Engineer: The target is a bacterial GTP-binding protein, or possibly one domain of it. Its sequence is: MFGESHDLAIEFPKYKEIIHDLKMNDRHFARLFDEHEEVDAQLNRIEQGIEAHADEFVESLKLRRLHLKDELYGLVKQATNQA

The starting design, a 94-residue minibinder, is: ESEMARHLRAAASGDIKEAKNFIRFLIEEFKDEPEAVEILKKILNAKGLSPRELLRRLLEFFEFMAEKYSLDEIFGGDEVALELFERFIFYAQI

Modelled complex:
């Protein structure tokens, strides 16, 4: 109940706008977002069979993608709180 | 932590098995809501969905439920589940 931003109808559009603004105005966020897109694209090519890599490498990419998602989430969360 | 929170955490990882387990949990949780069950069964039985597509459809399901119920009602007032749901929303969008 605490954390007053739990109304889905309010939160869902807000994240999209905040992500857009951060991509345009925060170079750190933009670099992390670009890296996420690159890792995700590579994982998609691997899943389609276009690239072949060792299982350990694929697992490391999945972990990196998750870590990038976590970092991006933290930055977006900070922006919504607007210290 | 609640069973809802455990499923939210697991599904957010992007593992298709965990996402399907979450859907099965939700079907039982909302069994008295025929429209909810119908939507969830369609997602569970769809063929060829990537994990990303499956999470997006799950987000659409929650958007549907949120038109009828508050998030507190959906998650039974579980603050951990609510926090994990915020994370789930973000991960489903990127």
């Amino acid at each position: 109940m605490f954390g007053e931003s739990h109304d889905l109808a309010i939160e869902f559009p807000k994240y999209k706008e905040i992500i857009h603004d951060l991509k345009m105005n925060d170079r750190h966020f933009a670099r992390l977002f670009d890296e996420h897109e690159e890792v995700d694209a590579q994982l998609n090519r691997i899943e389609q069979g276009i690239e072949a890599h060792a299982d350990e490498f694929v697992e490391s990419l999945k972990l990196r993608r998750l870590h990038l998602k976590d970092e991006l989430y933290g930055l977006v969360k900070q922006a919504t709180n607007q210290a | 932590e609640s069973e809802m929170a455990r499923h939210l955490r697991a599904a957010a990882s992007g593992d298709i098995k965990e996402a399907k387990n979450f859907i099965r949990f939700l079907i039982e949780e909302f069994k008295d809501e025929p429209e909810a069950v119908e939507i969830l069964k369609k997602i569970l039985n769809a063929k060829g969905l990537s994990p990303r597509e499956l999470l997006r459809r799950l987000l659409e399901f929650f958007e549907f439920m949120a038109e009828k119920y508050s998030l507190d009602e959906i998650f039974g007032g579980d603050e951990v589940a609510l926090e994990l749901f915020e994370r789930f929303i973000f991960y489903a969008q990127i």

Where does it sit?

Analyst: On a mostly helical surface that includes target residues F33, H36, K69 and Y73, beside a loop carrying F12. All structures and binding effects here are model predictions, and experiments might show something different. Swaps and positions always refer to the binder.

Engineer: The starting design is our reference until a variant beats it. The first round swaps P to Y at position 51, a helix 4 proline with no lasting target contact. True or false: this variant would outperform the reference.

Analyst: False, the two are predicted to tie. Tyrosine finds no stable partner either, though binder Y91 gains a hydrogen bond to the backbone of target D70.

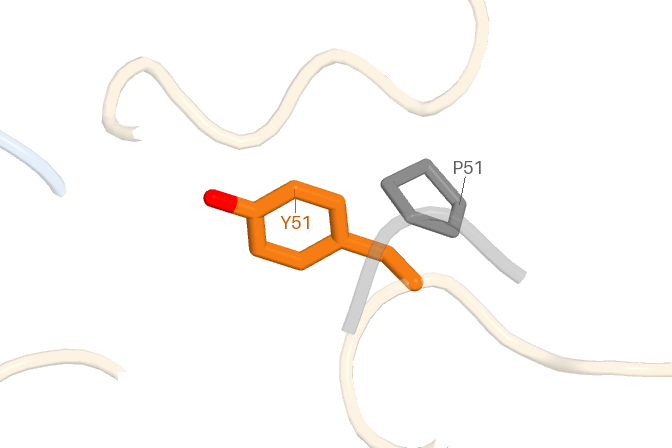
P to Y at position 51, with the old side chain gray and the new one orange; target residues, blue in close-ups, are too distant to appear. Here and below, any dashes link polar atoms that lie close in one sampled model; the discussion ignores those that don't recur across predictions.

Engineer: Next come L to W at position 71 and D to F at 72, in helix 5. The leucine rests against target D7 and L8, while the aspartate has no regular partner. True or false: the pair strengthens binding.

Analyst: False; predicted binding is essentially unchanged. Tryptophan meets the same two residues and phenylalanine engages nothing, so the extra bulk seems to go unused.

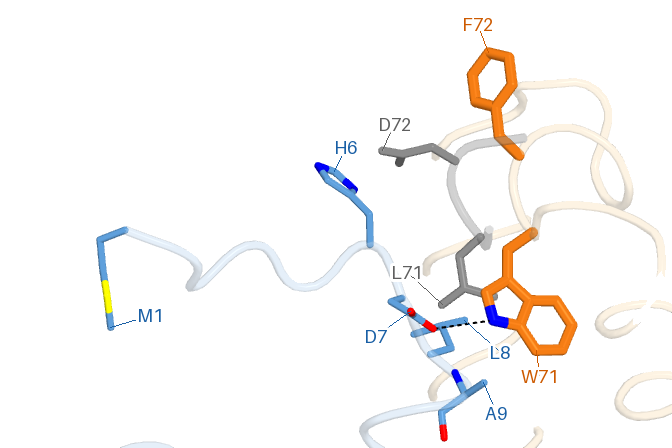
L to W at position 71 and D to F at 72, near target H6, D7 and L8.

Engineer: In helix 6, binder E86 forms a salt bridge with target K77 but lies near the like-charged target E11. Does E to K at position 86 strengthen the hold?

Analyst: No, modelled binding stays roughly where it is. Lysine only grazes target E11, Y15 and Y73, and binder E83 gains a hydrogen bond to that Y73. Losing an attraction may offset losing a repulsion.

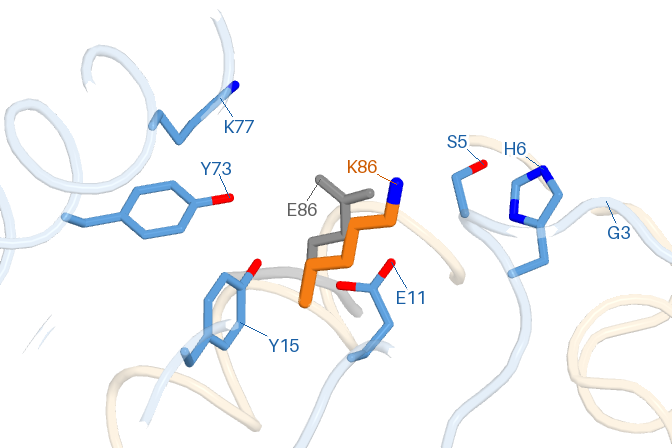
E to K at position 86, near target E11, Y15, Y73 and K77.

Engineer: Is L to I at position 59, where helix 4 leans on target F12, an upgrade?

Analyst: No, more of a predicted sidegrade. Isoleucine loses steady contact with F12, and binder I89 slips off target Y15. The contacts don't explain why this costs so little.

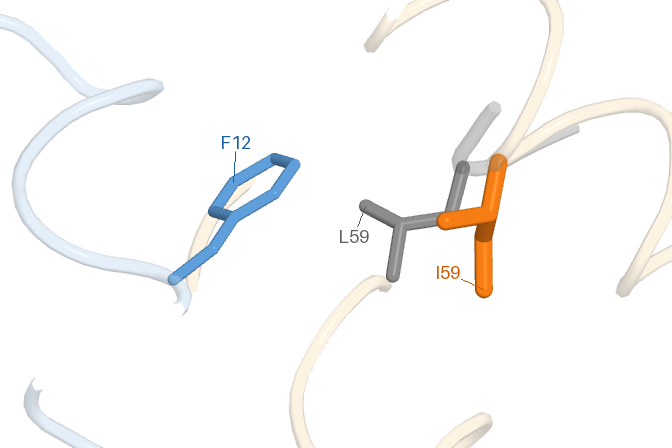
L to I at position 59, beside target F12.

Engineer: Now F to V at position 85 and I to Q at 94. The phenylalanine touches target L8, and the chain-ending isoleucine nestles against target F33, H36 and K69. True or false: this variant would outperform the reference.

Analyst: False, it is expected to underperform, and its placement on the target is too uncertain to read contacts. Both swaps remove hydrophobic surface, so either could be responsible.

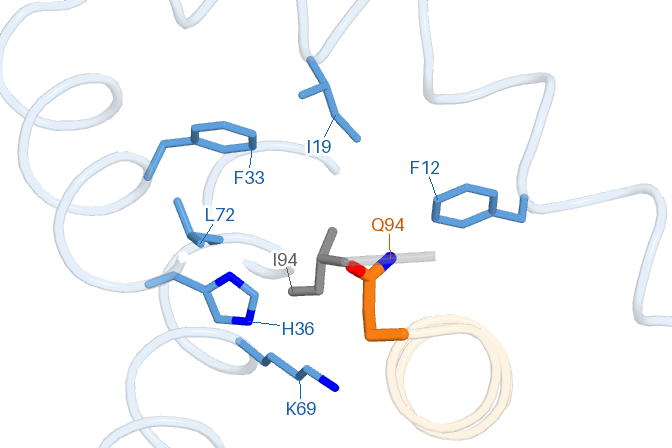
I to Q at position 94, with target F33, H36, K69 and L72.

Engineer: Take that same isoleucine alone. True or false: I to D at position 94 strengthens binding.

Analyst: False; computed binding gets weaker, again with no reliable bound arrangement. A carboxylate is costly to strip of water, and probably suits the patch around target F33 poorly.

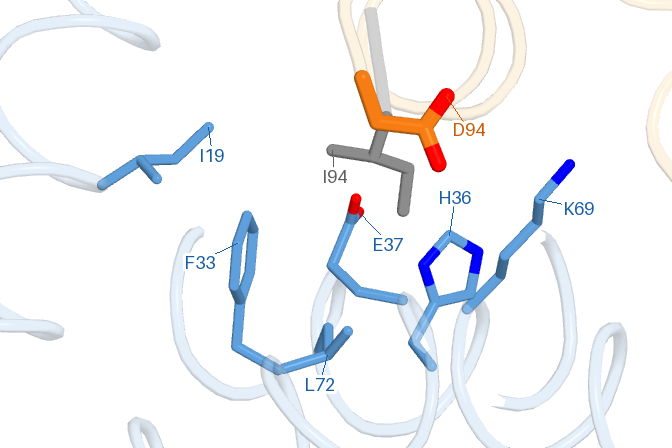
I to D at position 94, with target F33, H36, E37 and L72.

Engineer: This round pairs E to K at position 67, which has no lasting contact, with I to L at 94, on that same patch. Does it strengthen the hold?

Analyst: Yes, predicted binding is far stronger, and this becomes the reference. Leucine lies against target F33, H36 and L72. The binder shifts, bringing its F62 and A66 onto target F12 and giving its A12 a backbone hydrogen bond to target K69. Leucine's different branching may seat it better, though neither swap is tested alone.

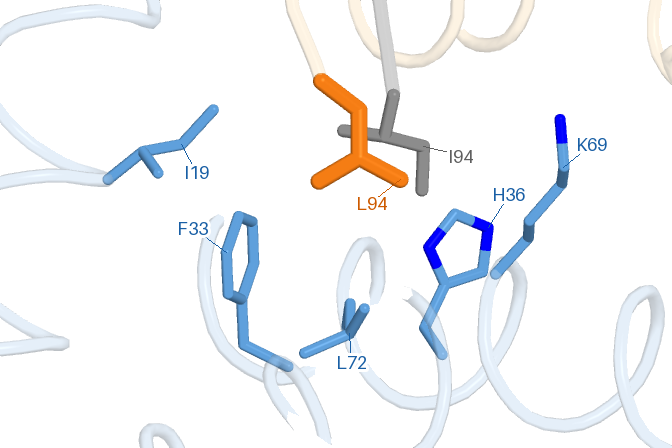
I to L at position 94, among target I19, F33, H36, K69 and L72.

Engineer: On this reference, binder P51 just brushes target N44. Is P to Y at position 51 an upgrade here?

Analyst: No, a predicted downgrade. Tyrosine only skims target K69, and binder A12 loses its backbone hydrogen bond to that lysine. The ring may disturb the seating while offering little in return.

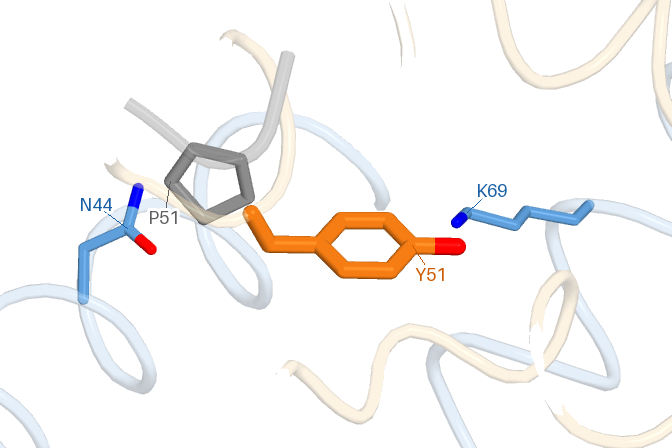
P to Y at position 51, near target N44 and K69.

Engineer: Next is R to M at position 87. The arginine makes a salt bridge with target D70 and lies along target Y73. True or false: the variant would outperform the reference.

Analyst: False, it is modelled to underperform. Methionine keeps the Y73 contact but cannot pair with D70, which is the likely cost.

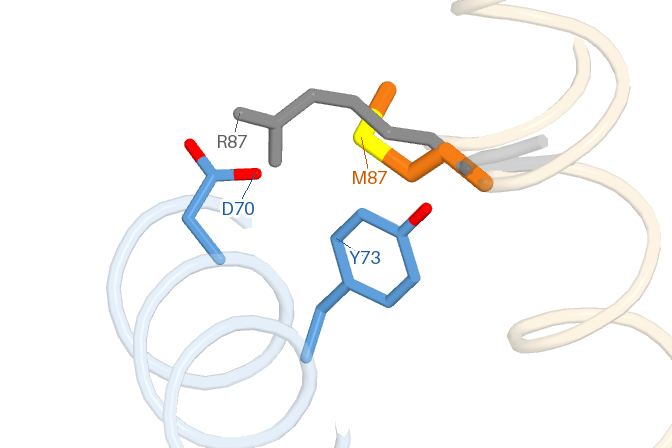
R to M at position 87, beside target D70 and Y73.

Engineer: In helix 1, binder S13 makes a backbone hydrogen bond to target R65. True or false: S to E at position 13 strengthens binding.

Analyst: True, predicted binding improves, and the swap is carried forward. Glutamate rests on target L66, and its charge may suit a target helix bearing K62, R65 and K69, although no salt bridge appears. The gain comes despite binder R56 nearing the like-charged target K16.

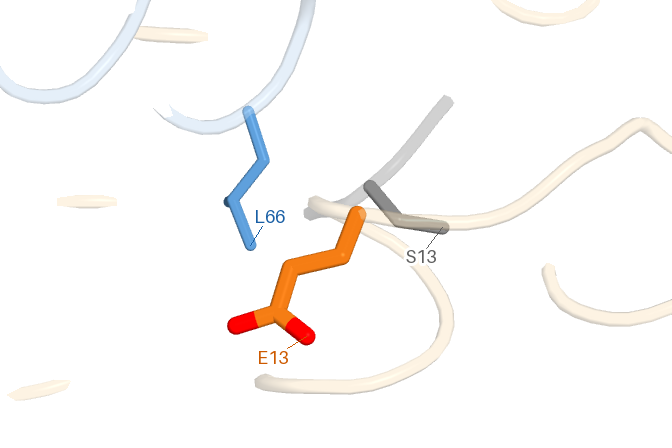
S to E at position 13, beside target L66.

Engineer: Now F to Y at position 62 and E to R at 86. The old residues touch target F12 and pair with target K77, respectively. Do these swaps strengthen the hold?

Analyst: No, computed binding gets far weaker. Tyrosine hardly reaches target L8, and arginine only grazes target Y15 and Y73. The binder shifts, and its L59 and A66 also leave F12. Breaking that cluster plausibly hurts, but neither swap can be singled out.

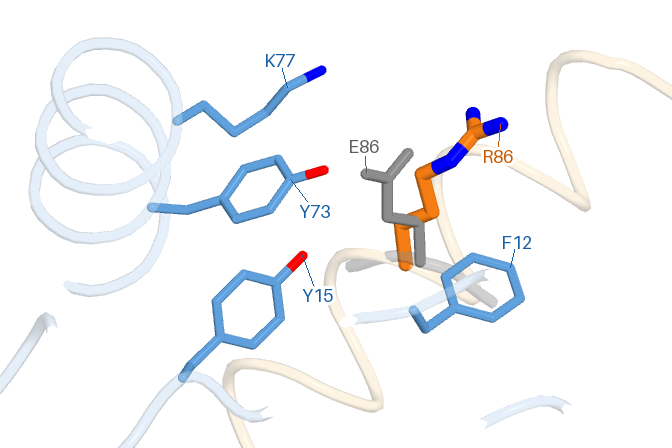
E to R at position 86, with target F12, Y15, Y73 and K77.

Engineer: With binder E13 in the reference, its P51 lightly brushes target N44 and E47. Is P to Y at position 51 an upgrade in this setting?

Analyst: Yes, a large predicted upgrade, and the new reference. Tyrosine lies against target R65, which also gains a backbone hydrogen bond from binder G14. Binder D15 and L94 add contacts with target K62 and K69, respectively. That apparently outweighs losses that include the salt bridges from binder E86 and R87. Since the same swap loses with serine at 13, its benefit seems to depend on the glutamate.

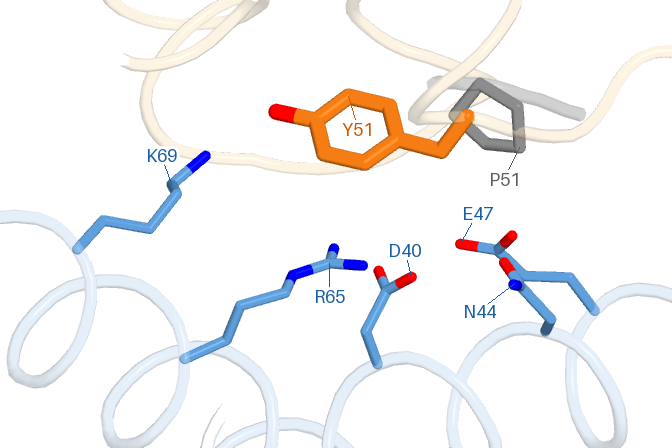
P to Y at position 51, near target N44, E47, R65 and K69.

Engineer: Next are E to I at position 13, which touches target L66, and L to V at 59, which touches target F12. True or false: this variant would outperform the reference.

Analyst: False, it is predicted to fall far behind. Both contacts survive, but binder E63 and Q93 let go of target K14, even as the salt bridges from positions 86 and 87 return. The missing charge, the shorter valine or both could be responsible.

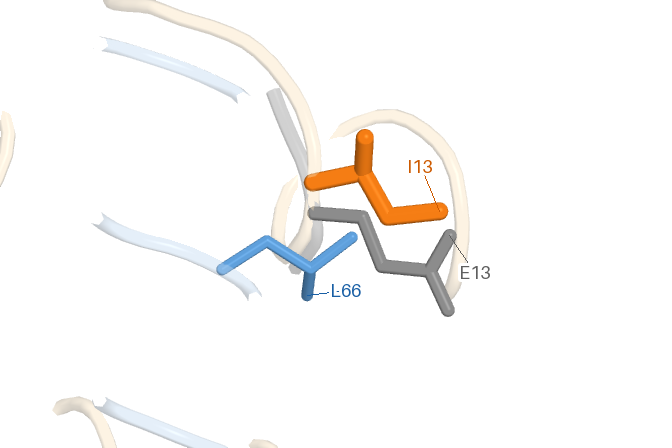
E to I at position 13, beside target L66.

Engineer: Binder D15, in a loop, forms a salt bridge with target K62 while lying near target E47. True or false: D to R at position 15 strengthens binding.

Analyst: False; modelled binding gets weaker. Arginine pairs with target E59 but brings positive charge next to K62. Binder A12 and E13 lose their contacts, suggesting that the reversal unsettles helix 1.

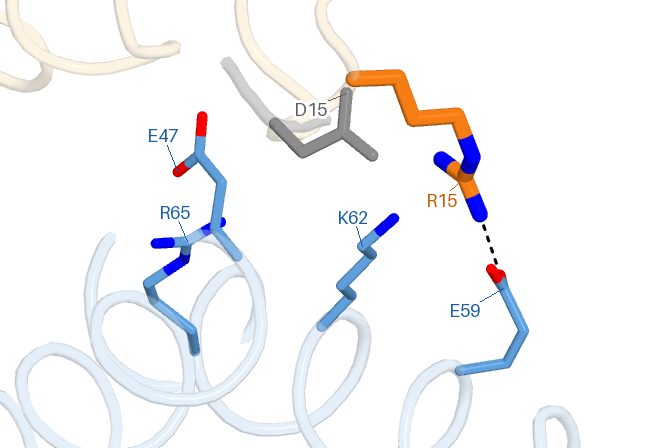
D to R at position 15, among target E47, E59, K62 and R65.

Engineer: Does E to K at position 13, replacing the glutamate on target L66, strengthen the hold?

Analyst: No, binding is expected to be far weaker. Lysine still touches L66, but binder A12 loses its hydrogen bond and binder D15 no longer lies against target K62. Glutamate, isoleucine and lysine all reach L66, so charge probably distinguishes them beside this basic helix.

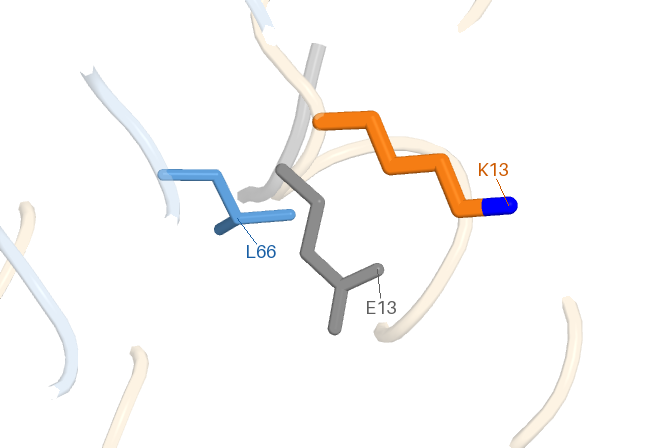
E to K at position 13, beside target L66.

Engineer: Now L to Y at position 59 and F to R at 90. The leucine meets target F12, and the phenylalanine sits among target Y15, I19, L72, Y73 and V76. Is this an upgrade?

Analyst: No, a steep predicted downgrade. Arginine pairs with target E11 and hydrogen-bonds to Y15 and Y73, but abandons I19, L72 and V76. The new tyrosine keeps F12, while the binder shifts and its F62 and A66 come away. Polar bonds probably cannot repay an emptied hydrophobic pocket, though either swap may contribute.

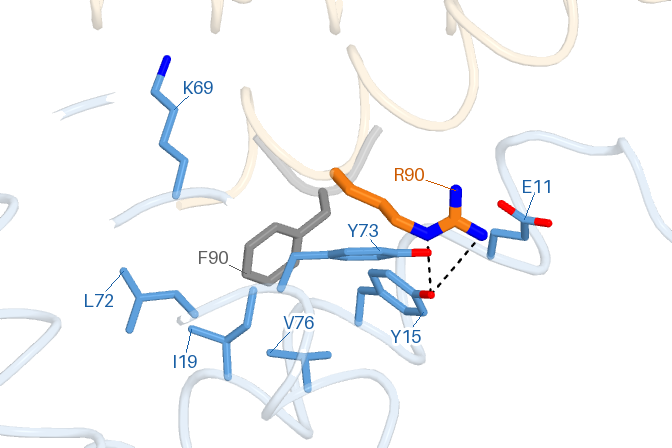
F to R at position 90, among target E11, Y15, I19, L72, Y73 and V76.

Engineer: Binder R52 forms salt bridges with target E37 and D40. True or false: the variant with R to K at position 52 would outperform the reference.

Analyst: False, the prediction is a tie, so arginine stays. Lysine keeps both bridges, suggesting that either positive side chain serves.

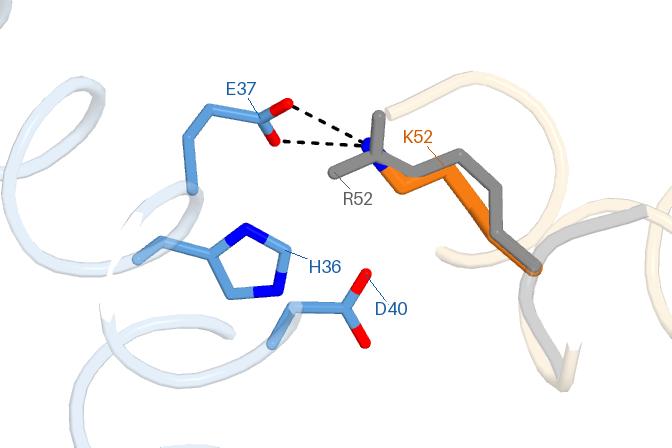
R to K at position 52, near target H36, E37 and D40.

Engineer: Binder K42, in helix 3, has no regular target partner. True or false: K to E at position 42 strengthens binding.

Analyst: False; computed binding is essentially unchanged. Glutamate finds no partner either, presumably being too far from the interface to matter.

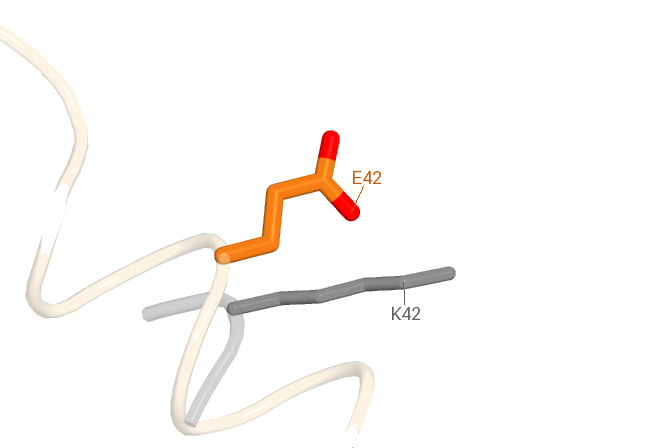
K to E at position 42, with no target residue near enough to draw.

Engineer: Take G to T at position 14 with L to W at 94. The glycine makes a backbone hydrogen bond to target R65, and the leucine contacts target F33, H36, K69 and L72. Does the pair strengthen the hold?

Analyst: No, predicted binding gets far weaker. Those contacts persist, and tryptophan adds a hydrogen bond to target E37, but binder E63 and Q93 lose target K14, and Q93 also loses target K16. Extra bulk at either position may lever the binder off that region.

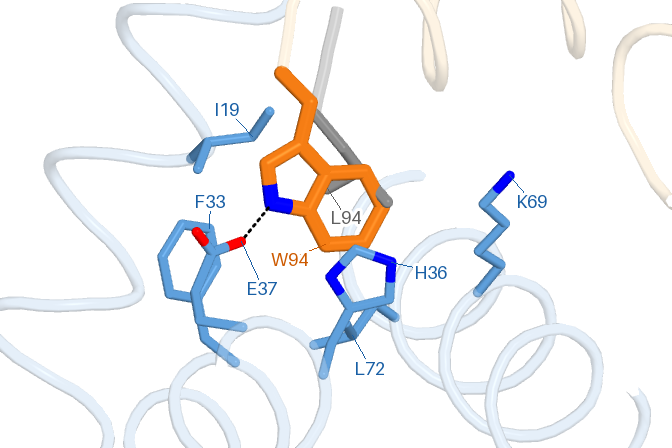
L to W at position 94, among target F33, H36, E37, K69 and L72.

Engineer: Which design comes out best overall?

Analyst: The one carrying S to E at position 13, P to Y at 51, E to K at 67 and I to L at 94. It is predicted to bind far better than the start, with a confidently modelled interface. Its sequence is: ESEMARHLRAAAEGDIKEAKNFIRFLIEEFKDEPEAVEILKKILNAKGLSYRELLRRLLEFFEFMAKKYSLDEIFGGDEVALELFERFIFYAQL

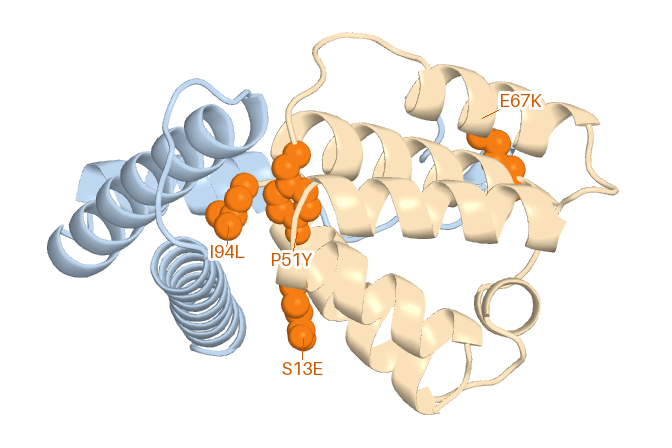
The whole final complex, target pale blue and binder pale orange, with side chains that differ from the start as orange spheres.

Engineer: So what does this target want from a binder?

Analyst: The predictions favor hydrophobic anchors near the binder's end: phenylalanine at 90, reaching target I19, L72 and V76, and leucine at 94, against target F33 and H36. They also favor surrounding target F12 with nonpolar side chains at positions 59, 62, 66, 71, 85 and 89.

Along the target's basic helix, they favor acidic residues at 13 and 15, with tyrosine at 51 once glutamate occupies 13. Either arginine or lysine at 52 suits target E37 and D40. Arginine at 87 fares better than methionine, although its salt bridge is absent from the best design.

They argue against positive charge at 13 or 15 and aspartate at 94. Paired swaps also cast doubt on arginine at 90 and on glutamine or tryptophan at 94. Above all, they favor judging each side chain in context, since a new local contact can come at the expense of the wider interface.